Binding an edge strand of a Strongyloides NTR domain-containing protein

A tyrosine stood at the head of a cysteine-bearing strand in the target, an NTR domain-containing protein from Strongyloides, of which this sequence may be a single domain. The binder was a 63-residue miniprotein with a helix and three strands. All structures and binding effects described here were computed, and none was measured.

Target: MRYLLKKIIFIILIIDFNFNYQIEGCDCMRIQLDDKNTYCLPEWISFVKILNKDVNMVYGTDEISQEEVGIKYTIKHLQILKKPKNIKNESLPNVITTASNTAMCGIDFLNVSDSYILSGQINSDNTLGINLCGGLVYNDDKINSMKKLRNYQKIIECS

Starting binder: MEEELRALFEAAKEVIEEARKEGVEKVKMYILPLPGGDLLAILKFYYPDGTYSQVALRVRRRR

Co-folded model of the target and the binder:
Amino acid sequence: MRYLLKKIIFIILIIDFNFNYQIEGCDCMRIQLDDKNTYCLPEWISFVKILNKDVNMVYGTDEISQEEVGIKYTIKHLQILKKPKNIKNESLPNVITTASNTAMCGIDFLNVSDSYILSGQINSDNTLGINLCGGLVYNDDKINSMKKLRNYQKIIECS
Amino acid sequence: MEEELRALFEAAKEVIEEARKEGVEKVKMYILPLPGGDLLAILKFYYPDGTYSQVALRVRRRR
């Protein structure tokens, strides 16, 4: 069930070779599609504004090598739609991290000054984590998504 | 842009064909133009048993 990406990676490599284009793929785990599971799976959901975007770099021991580790977004929470029960609204982290490339399912393309409905997990370093496998699910129709999420916040108990 | 779109659709076609062998019932595809001219497609695959899976494909021009 989780092996679809292995075949997809092979297909992508063949196409990339033939057309001089590089194709990266991210394959997400198959999950149950229902409103409660979709709402309860992320630890946090928030409507945010992107204030700043930094590429985290890991310097090697010499100056000729640099390696991107991830992307850091500094954000403002415009409306928090889900958070862990033990966290105050004001204490939800204001830093989002994600992988720097699509093969690792990173979301490296958010624009400063734009707003998004994002969701994900809380990392051990107290930053918010997002990826392509769940981070952007509410942005197809933001108006309807916000209405839906405010209702879920009232009626859904996650455990 | 036209060549990137063609490459994206060809890759998506192959992924969709593979997903159909796995029993996918419905596919939704979203295309996002990215900074720098890259294209991102998000493919959502829906199965009759009420589950779904997702694949993201990104196309960039090789130098």

That tyrosine, target Tyr21, lay against the binder's helix, while the binder's third strand paired with the target backbone between Asn20 and Leu33. Each trial edited the baseline, the best design so far, which at first was the starting binder. Edits always refer to the binder.

Trial 1 was L32E+I42V. Binder Leu32, in the first strand, rested on target Phe109, and Ile42, in the second, had no stable partner. The pair was predicted to be unfavorable and was dropped. Both new side chains met target Tyr138. Replacing a hydrophobic contact with a carboxylate may have cost more than this gained.

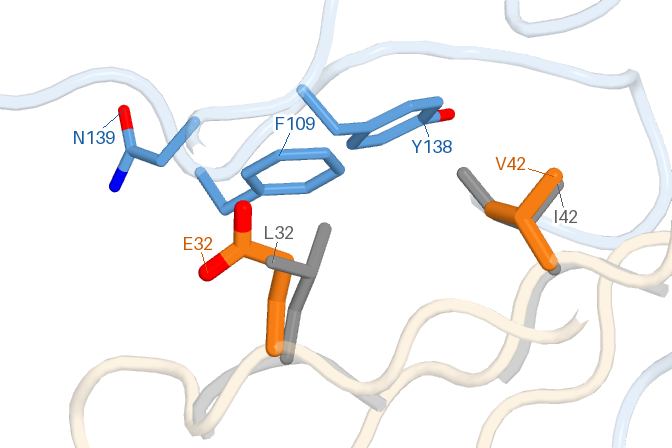
L32E+I42V near target Phe109 and Tyr138, with old side chains in gray, new ones in orange and target residues in blue. Throughout, dashed lines are the polar contacts of just the one model drawn; the text goes by what most predictions agree on, which may be fewer bonds.

Trial 2 was E4N+E22Q+V55A. On the binder's helix, Glu4 touched target Tyr21 and Glu22 touched Leu4; third-strand Val55 lay against target Ile8 and Asp27. Predicted binding was impaired, and the baseline stayed. Asn4 added a hydrogen bond to Tyr21, but Gln22 and Ala55 only grazed the target, so thinner packing was a plausible cause.

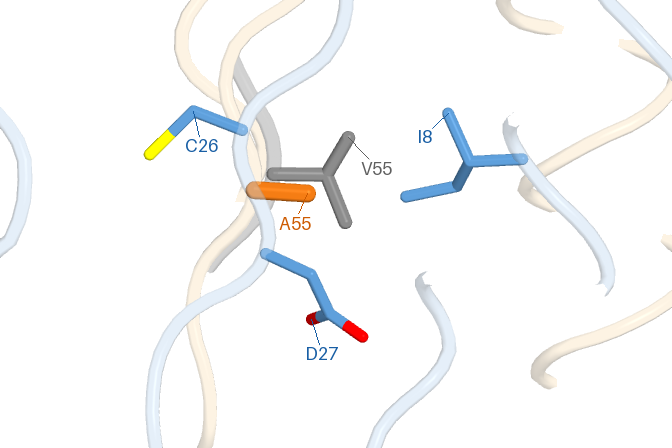
V55A beside target Ile8, Cys26 and Asp27.

Trial 3 was E10R+E18R+Q54T. Helical Glu10 only brushed the target, and Glu18 formed a salt bridge with target Lys7. Gln54, in the third strand, paired with target Cys28 and hydrogen-bonded to the Leu132 backbone. The models suggested that these edits left binding about unchanged, and they were not kept. Arg10 reached target Phe17, and Thr54 preserved the Cys28 pairing. The salt bridge and the Leu132 bond disappeared, so both seemed replaceable.

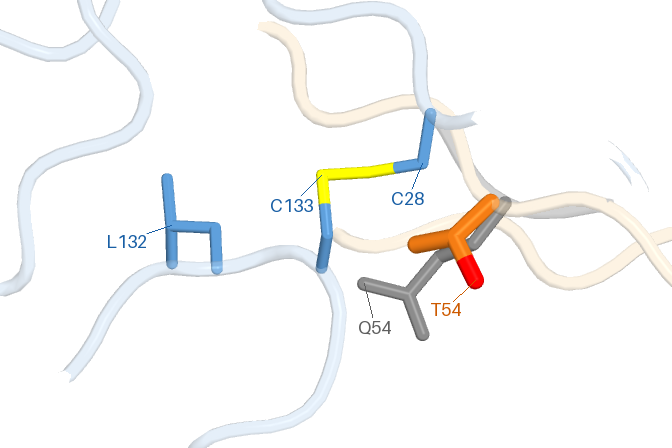
Q54T with target Cys28, Leu132 and Cys133.

Trial 4 was T51D+Y52E+Q54Y, all in the third strand. Thr51 hydrogen-bonded to target Arg30, Tyr52 covered target Ile31 and Leu33, and Gln54 sat on Cys28. The set was computed to be strongly unfavorable and was discarded. Asp51 made a salt bridge to Arg30 and Tyr54 reached target Cys133, but Glu52 lost its side-chain contact with Ile31, and binder Tyr46 and Gly50 let go of Leu33. Charge beside this hydrophobic patch probably loosened the end of the strand, though the bulky Tyr54 may have contributed.

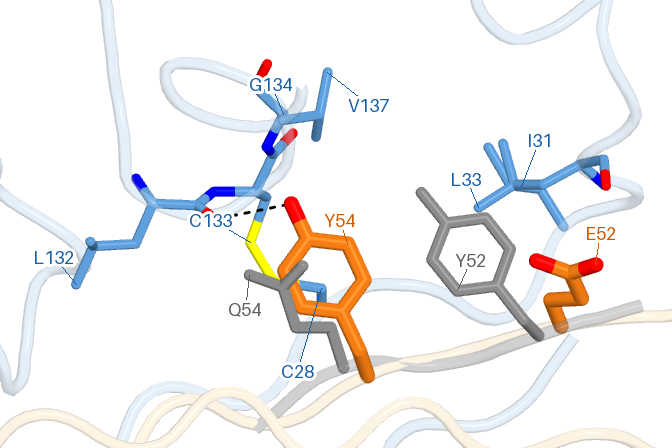
Q54Y+Y52E with target Cys28, Ile31, Leu33 and Cys133.

Trial 5 was E18W+S53E+V55Y. Binder Glu18 paired with target Lys7, Ser53 touched Arg30, and Val55 met Ile8 and Asp27. Modelled binding was greatly impaired, so the baseline held. Trp18 kept contact with Lys7, while Glu53 formed no salt bridge with Arg30. Tyr55 hydrogen-bonded to Lys7, but both it and binder Val15 lost target Ile8. Two large rings may have crowded this area.

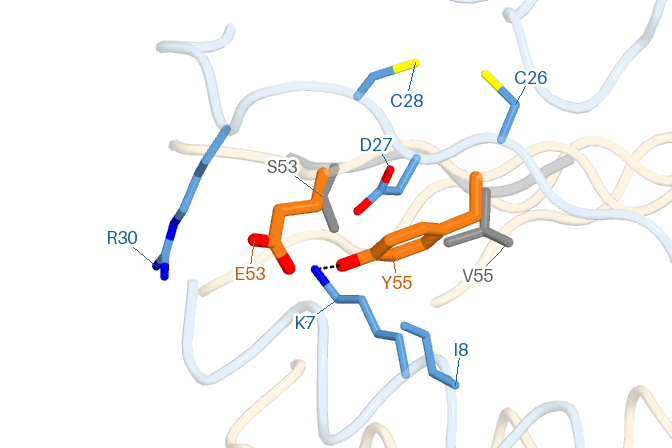
V55Y+S53E with target Lys7, Ile8, Asp27 and Arg30.

Trial 6 was E4A+Y52M. Binder Glu4 leaned on target Tyr21, and Tyr52 on Ile31 and Leu33. The prediction was that the pair strengthened binding, and it became the baseline. Both new residues kept the same partners, and a few contacts elsewhere were lost, so the contacts did not explain the gain. Alanine favors a helix and flexible methionine can adapt to aliphatic neighbors, so either may have helped.

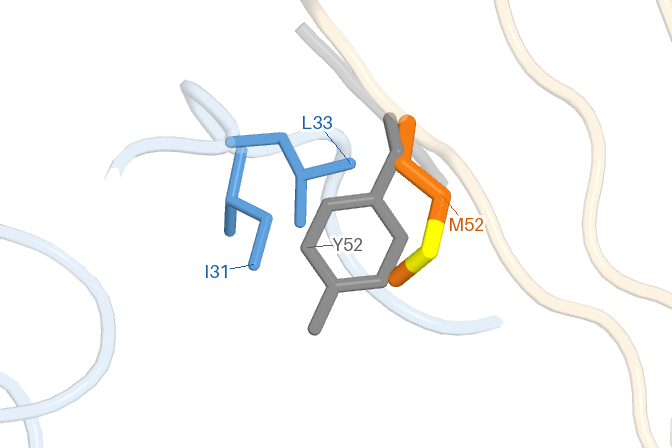
Y52M against target Ile31 and Leu33.

Trial 7 was R20F+Q54I. Helical Arg20 had no lasting target contact, and Gln54 still linked target Cys28 and Leu132. The edits had essentially no predicted effect and were set aside. Phe20 stayed out of the interface. Ile54 kept the Cys28 pairing without the Leu132 bond, again suggesting that glutamine was not essential there.

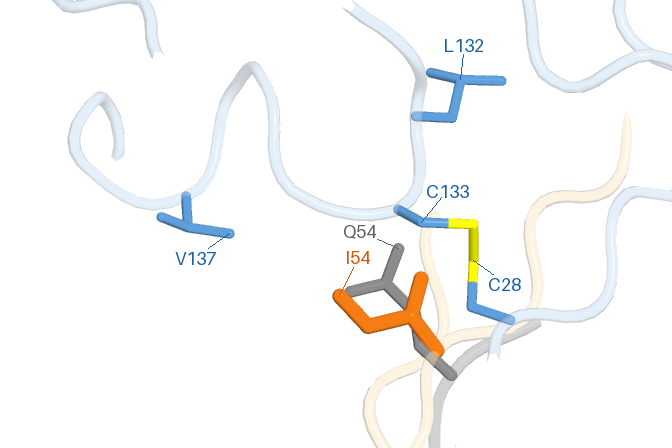
Q54I near target Cys28 and Leu132.

Trial 8 was F45L+M52I+R60S. Second-strand Phe45 had no regular partner on the target, Met52 covered target Ile31 and Leu33, and third-strand Arg60 paired with the Gln22 backbone and made a salt bridge to target Glu24. Predicted binding was preserved, with no change of baseline. Leu45 remained uninvolved, Ile52 took over methionine's contacts, and Ser60 kept only the backbone bond. Position 52 apparently accepted more than one hydrophobic shape.

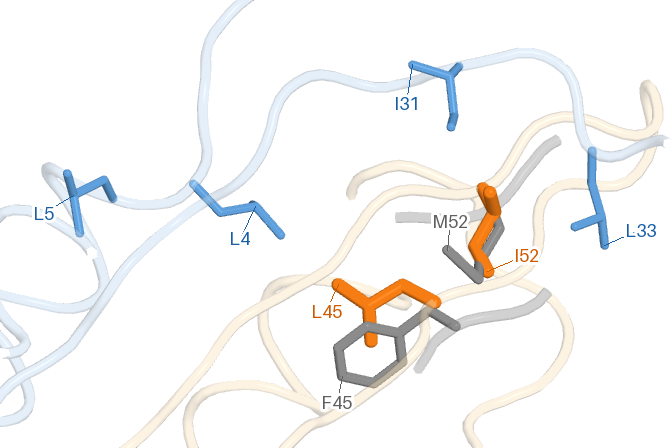
M52I+F45L with target Leu4, Leu5, Ile31 and Leu33.

Trial 9 was E18L+Y46V+A56K. In this baseline Glu18 had no steady partner, second-strand Tyr46 rested on target Leu33, and third-strand Ala56 paired with target Cys26. The models indicated that the edits sharply weakened binding, and they were dropped. Leu18 found target Ile8, Val46 fell short of Leu33, and Lys56 reached Leu132, bonding to its backbone. Likely costs were the uncovered Leu33 and a charge placed among nonpolar side chains.

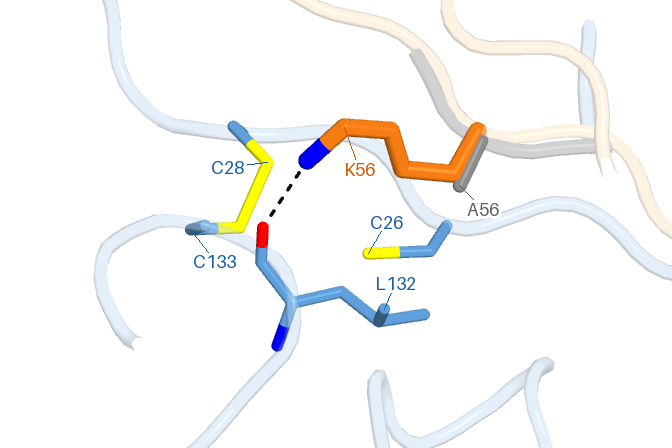
A56K among target Cys26, Cys28 and Leu132.

Trial 10 was M1F+E3S+A7R, at the binder's N-terminal end. Met1 was free of the target, Glu3 lay on target Tyr21, and Ala7 skimmed Ile23. The combination was predicted to be unfavorable and was not adopted. None of the new residues made a firm contact, and binder Ala11 lost Ile23. The helix probably sat less snugly over these two target residues.

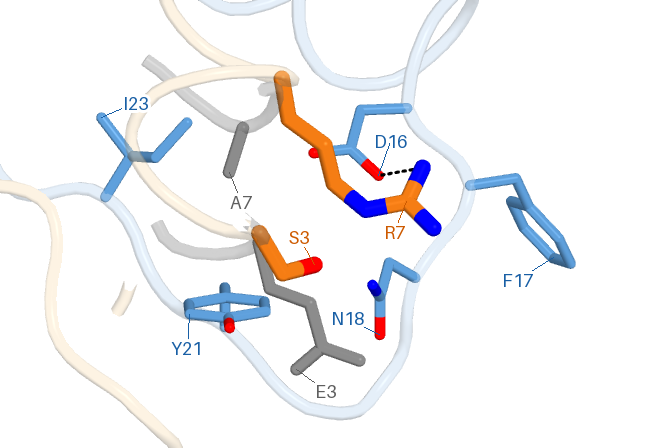
A7R+E3S near target Asn18, Tyr21 and Ile23.

Trial 11 was Y47L+R58Y+R62E. Binder Tyr47 touched target Arg30. Third-strand Arg58 hydrogen-bonded to target Thr102 and formed a salt bridge with Asp108, while Arg62, in the tail, bridged to Asp16. Computed binding was severely impaired, and the edits were discarded. Leu47 still met Arg30. Tyr58 touched Thr102 and Phe109 but lost both polar side-chain links, and Glu62 put a negative charge near Asp16. That repulsion and the missing Thr102 bond were both plausible causes.

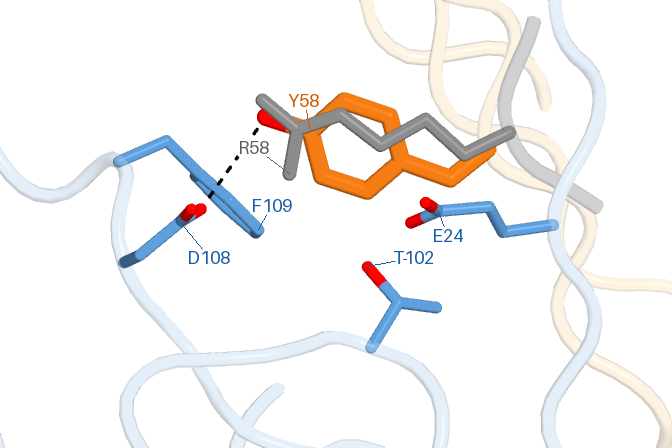
R58Y with target Glu24, Thr102, Asp108 and Phe109.

Trial 12 was E10M+E22R+Q54R. On the helix, Glu10 had no stable contact and Glu22 grazed target Leu4; Gln54 held target Cys28 and Leu132. The expectation from the models was that binding stayed about the same, and the baseline stood. Met10 reached target Phe17, Arg22 made no lasting contact, and Arg54 bonded to the target's Cys133 backbone. Its Cys28 pairing survived, which probably explained the tolerance at 54.

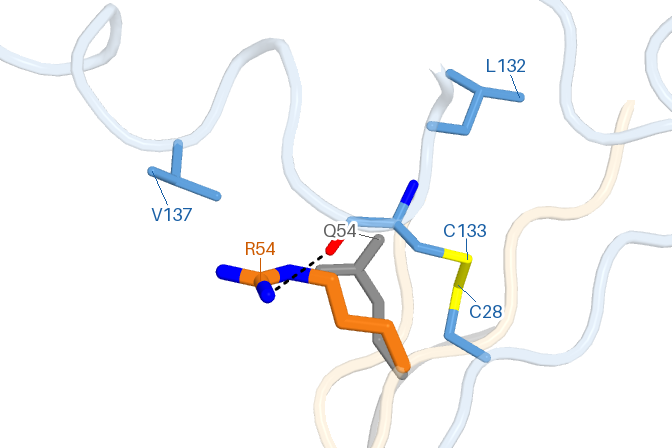
Q54R with target Cys28, Leu132 and Cys133.

Trial 13 was F45Y+Y46W, in the second strand. Phe45 lacked a steady target contact, and Tyr46 sat on target Leu33. The pair was predicted to be highly unfavorable and was rejected. Tyr45 gained no partner and Trp46 still touched Leu33. The bonds lost elsewhere had also vanished in neutral trial 12, so the contacts left the drop unexplained. The larger ring or the added hydroxyl may have strained the binder's own fold.

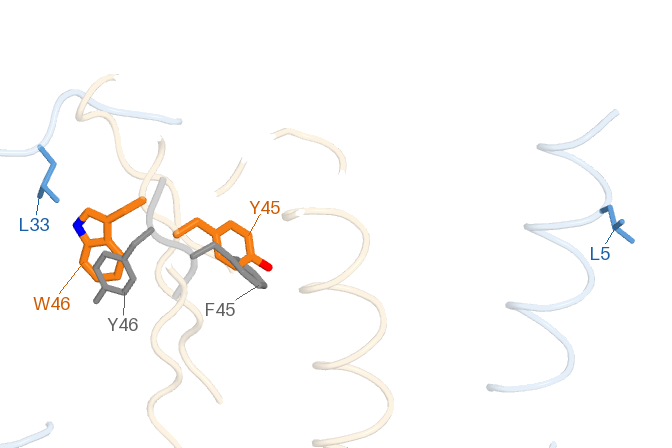
F45Y+Y46W with target Leu5 and Leu33.

Trial 14 was E10A+E18Q, replacing two helical glutamates that had no persistent target contacts. Modelled binding was preserved, and the edits were not carried forward. Ala10 met target Ile15, and Gln18 met Lys7 and Ile8. Extra contact with the target's N-terminal stretch appeared to be worth little.

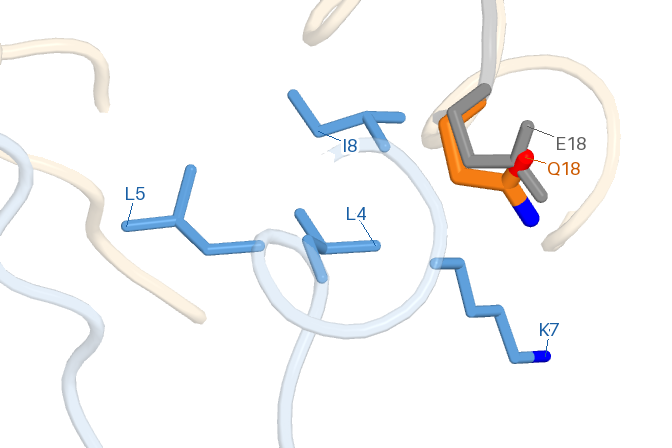
E18Q beside target Lys7 and Ile8.

Trial 15 was V55T+A56F+R58H, along the third strand. Val55 now only skimmed target Cys26 and Asp27, Ala56 lay on Cys26, and Arg58 held target Thr102 and Asp108. The calculations suggested that the set strengthened binding, and it became the baseline. Thr55 hydrogen-bonded to Asp27, and Phe56 spread across Cys26, Cys28 and Leu132. His58 kept the Thr102 bond, while binder Arg60 took over the Asp108 salt bridge. An uncharged ring probably suited the cysteine patch and a hydroxyl the aspartate, though no edit was tested alone.

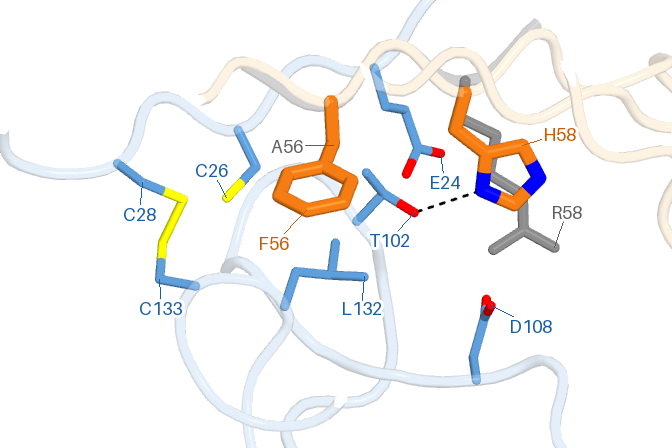
A56F+R58H with target Cys26, Cys28, Thr102, Asp108 and Leu132.

Trial 16 was A7L+K44E+V59A. Helical Ala7 brushed target Ile23, second-strand Lys44 had no steady partner, and third-strand Val59 lay against target Tyr21 and Ile23. The edits were predicted to be favorable and joined the baseline. Leu7 covered Tyr21 and Ile23 as Ala59 receded, Glu44 hydrogen-bonded to target Tyr138, and binder Glu3 gained bonds to target Asn20. The smaller residue at 59 may have made room for the leucine, although the new polar bonds could equally have helped.

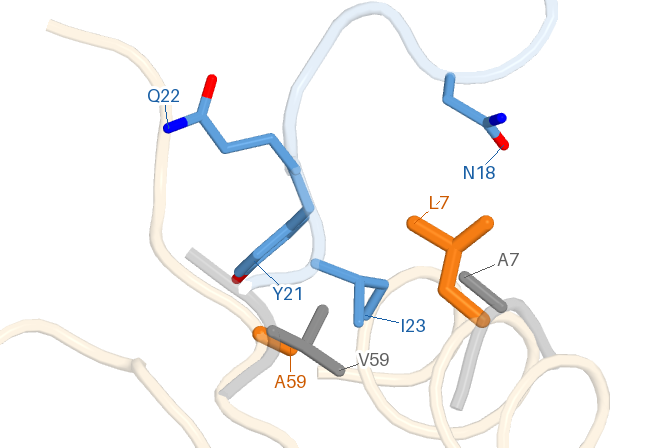
V59A+A7L beside target Tyr21 and Ile23.

Trial 17 was A4R+Y46L+R62L. Binder Ala4 touched target Tyr21, Tyr46 touched Leu33, and Arg62 hydrogen-bonded to the target backbone at Phe19, Asn20 and Tyr21. Predicted binding was roughly preserved, and the baseline remained. Arg4 stayed on Tyr21, Leu46 only grazed Leu33, and Leu62 kept the Asn20 pairing, while binder Glu3 lost Asn20. Neither a positive charge at 62 nor close contact from 46 seemed essential, so the loss of Leu33 was unlikely to explain trial 9 alone.

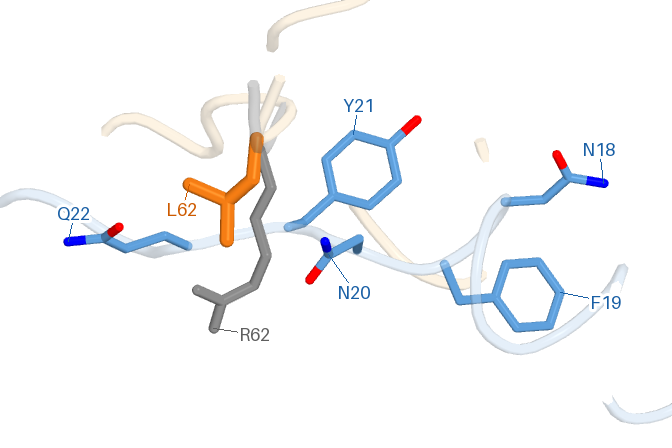
R62L along target Phe19, Asn20, Tyr21 and Gln22.

The best design came from trial 16 and carried E4A+A7L+K44E+Y52M+V55T+A56F+R58H+V59A. It was predicted to bind far better than the starting binder, with a confidently modelled interface.

Final binder: MEEALRLLFEAAKEVIEEARKEGVEKVKMYILPLPGGDLLAILEFYYPDGTMSQTFLHARRRR

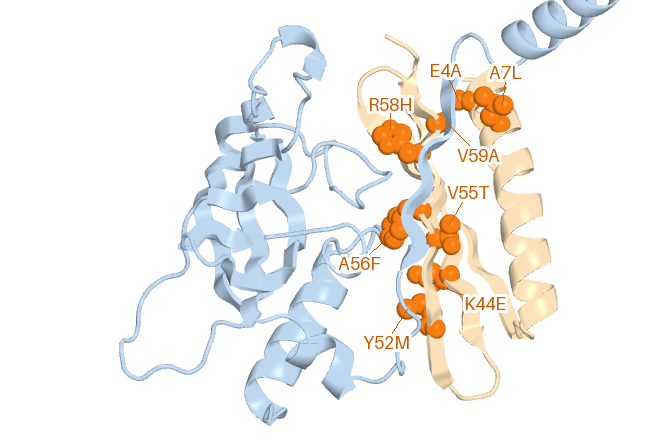
The final complex, with the target in pale blue, the binder in pale orange and side chains that differ from the start as orange spheres.

The predictions favored a binder whose positions 50 to 62 paired with the target backbone from Leu33 back to Asn20. Because edits came in groups, the side-chain preferences were inferences. Hydrophobic residues were favored at three patches: Met or Ile at binder 52 by target Leu33, Phe at 56 over Cys26, Cys28 and Leu132, and Leu at 7, with Ala at 59, over Tyr21 and Ile23. Polar partners suited the spaces between: Thr55 for target Asp27, His58 for Thr102 and Glu44 for Tyr138. Binder position 54 tolerated Gln, Thr, Ile and Arg, while new contacts from 10 and 18 brought no clear gain.

The changes to avoid, all seen in designs with weaker predicted binding, were charges at binder positions 7, 32, 52 and 56, and an acid at 62 near target Asp16. The predictions likewise disfavored sets containing Tyr at 54, 55 or 58, Ala at 55, or Val or Trp at 46.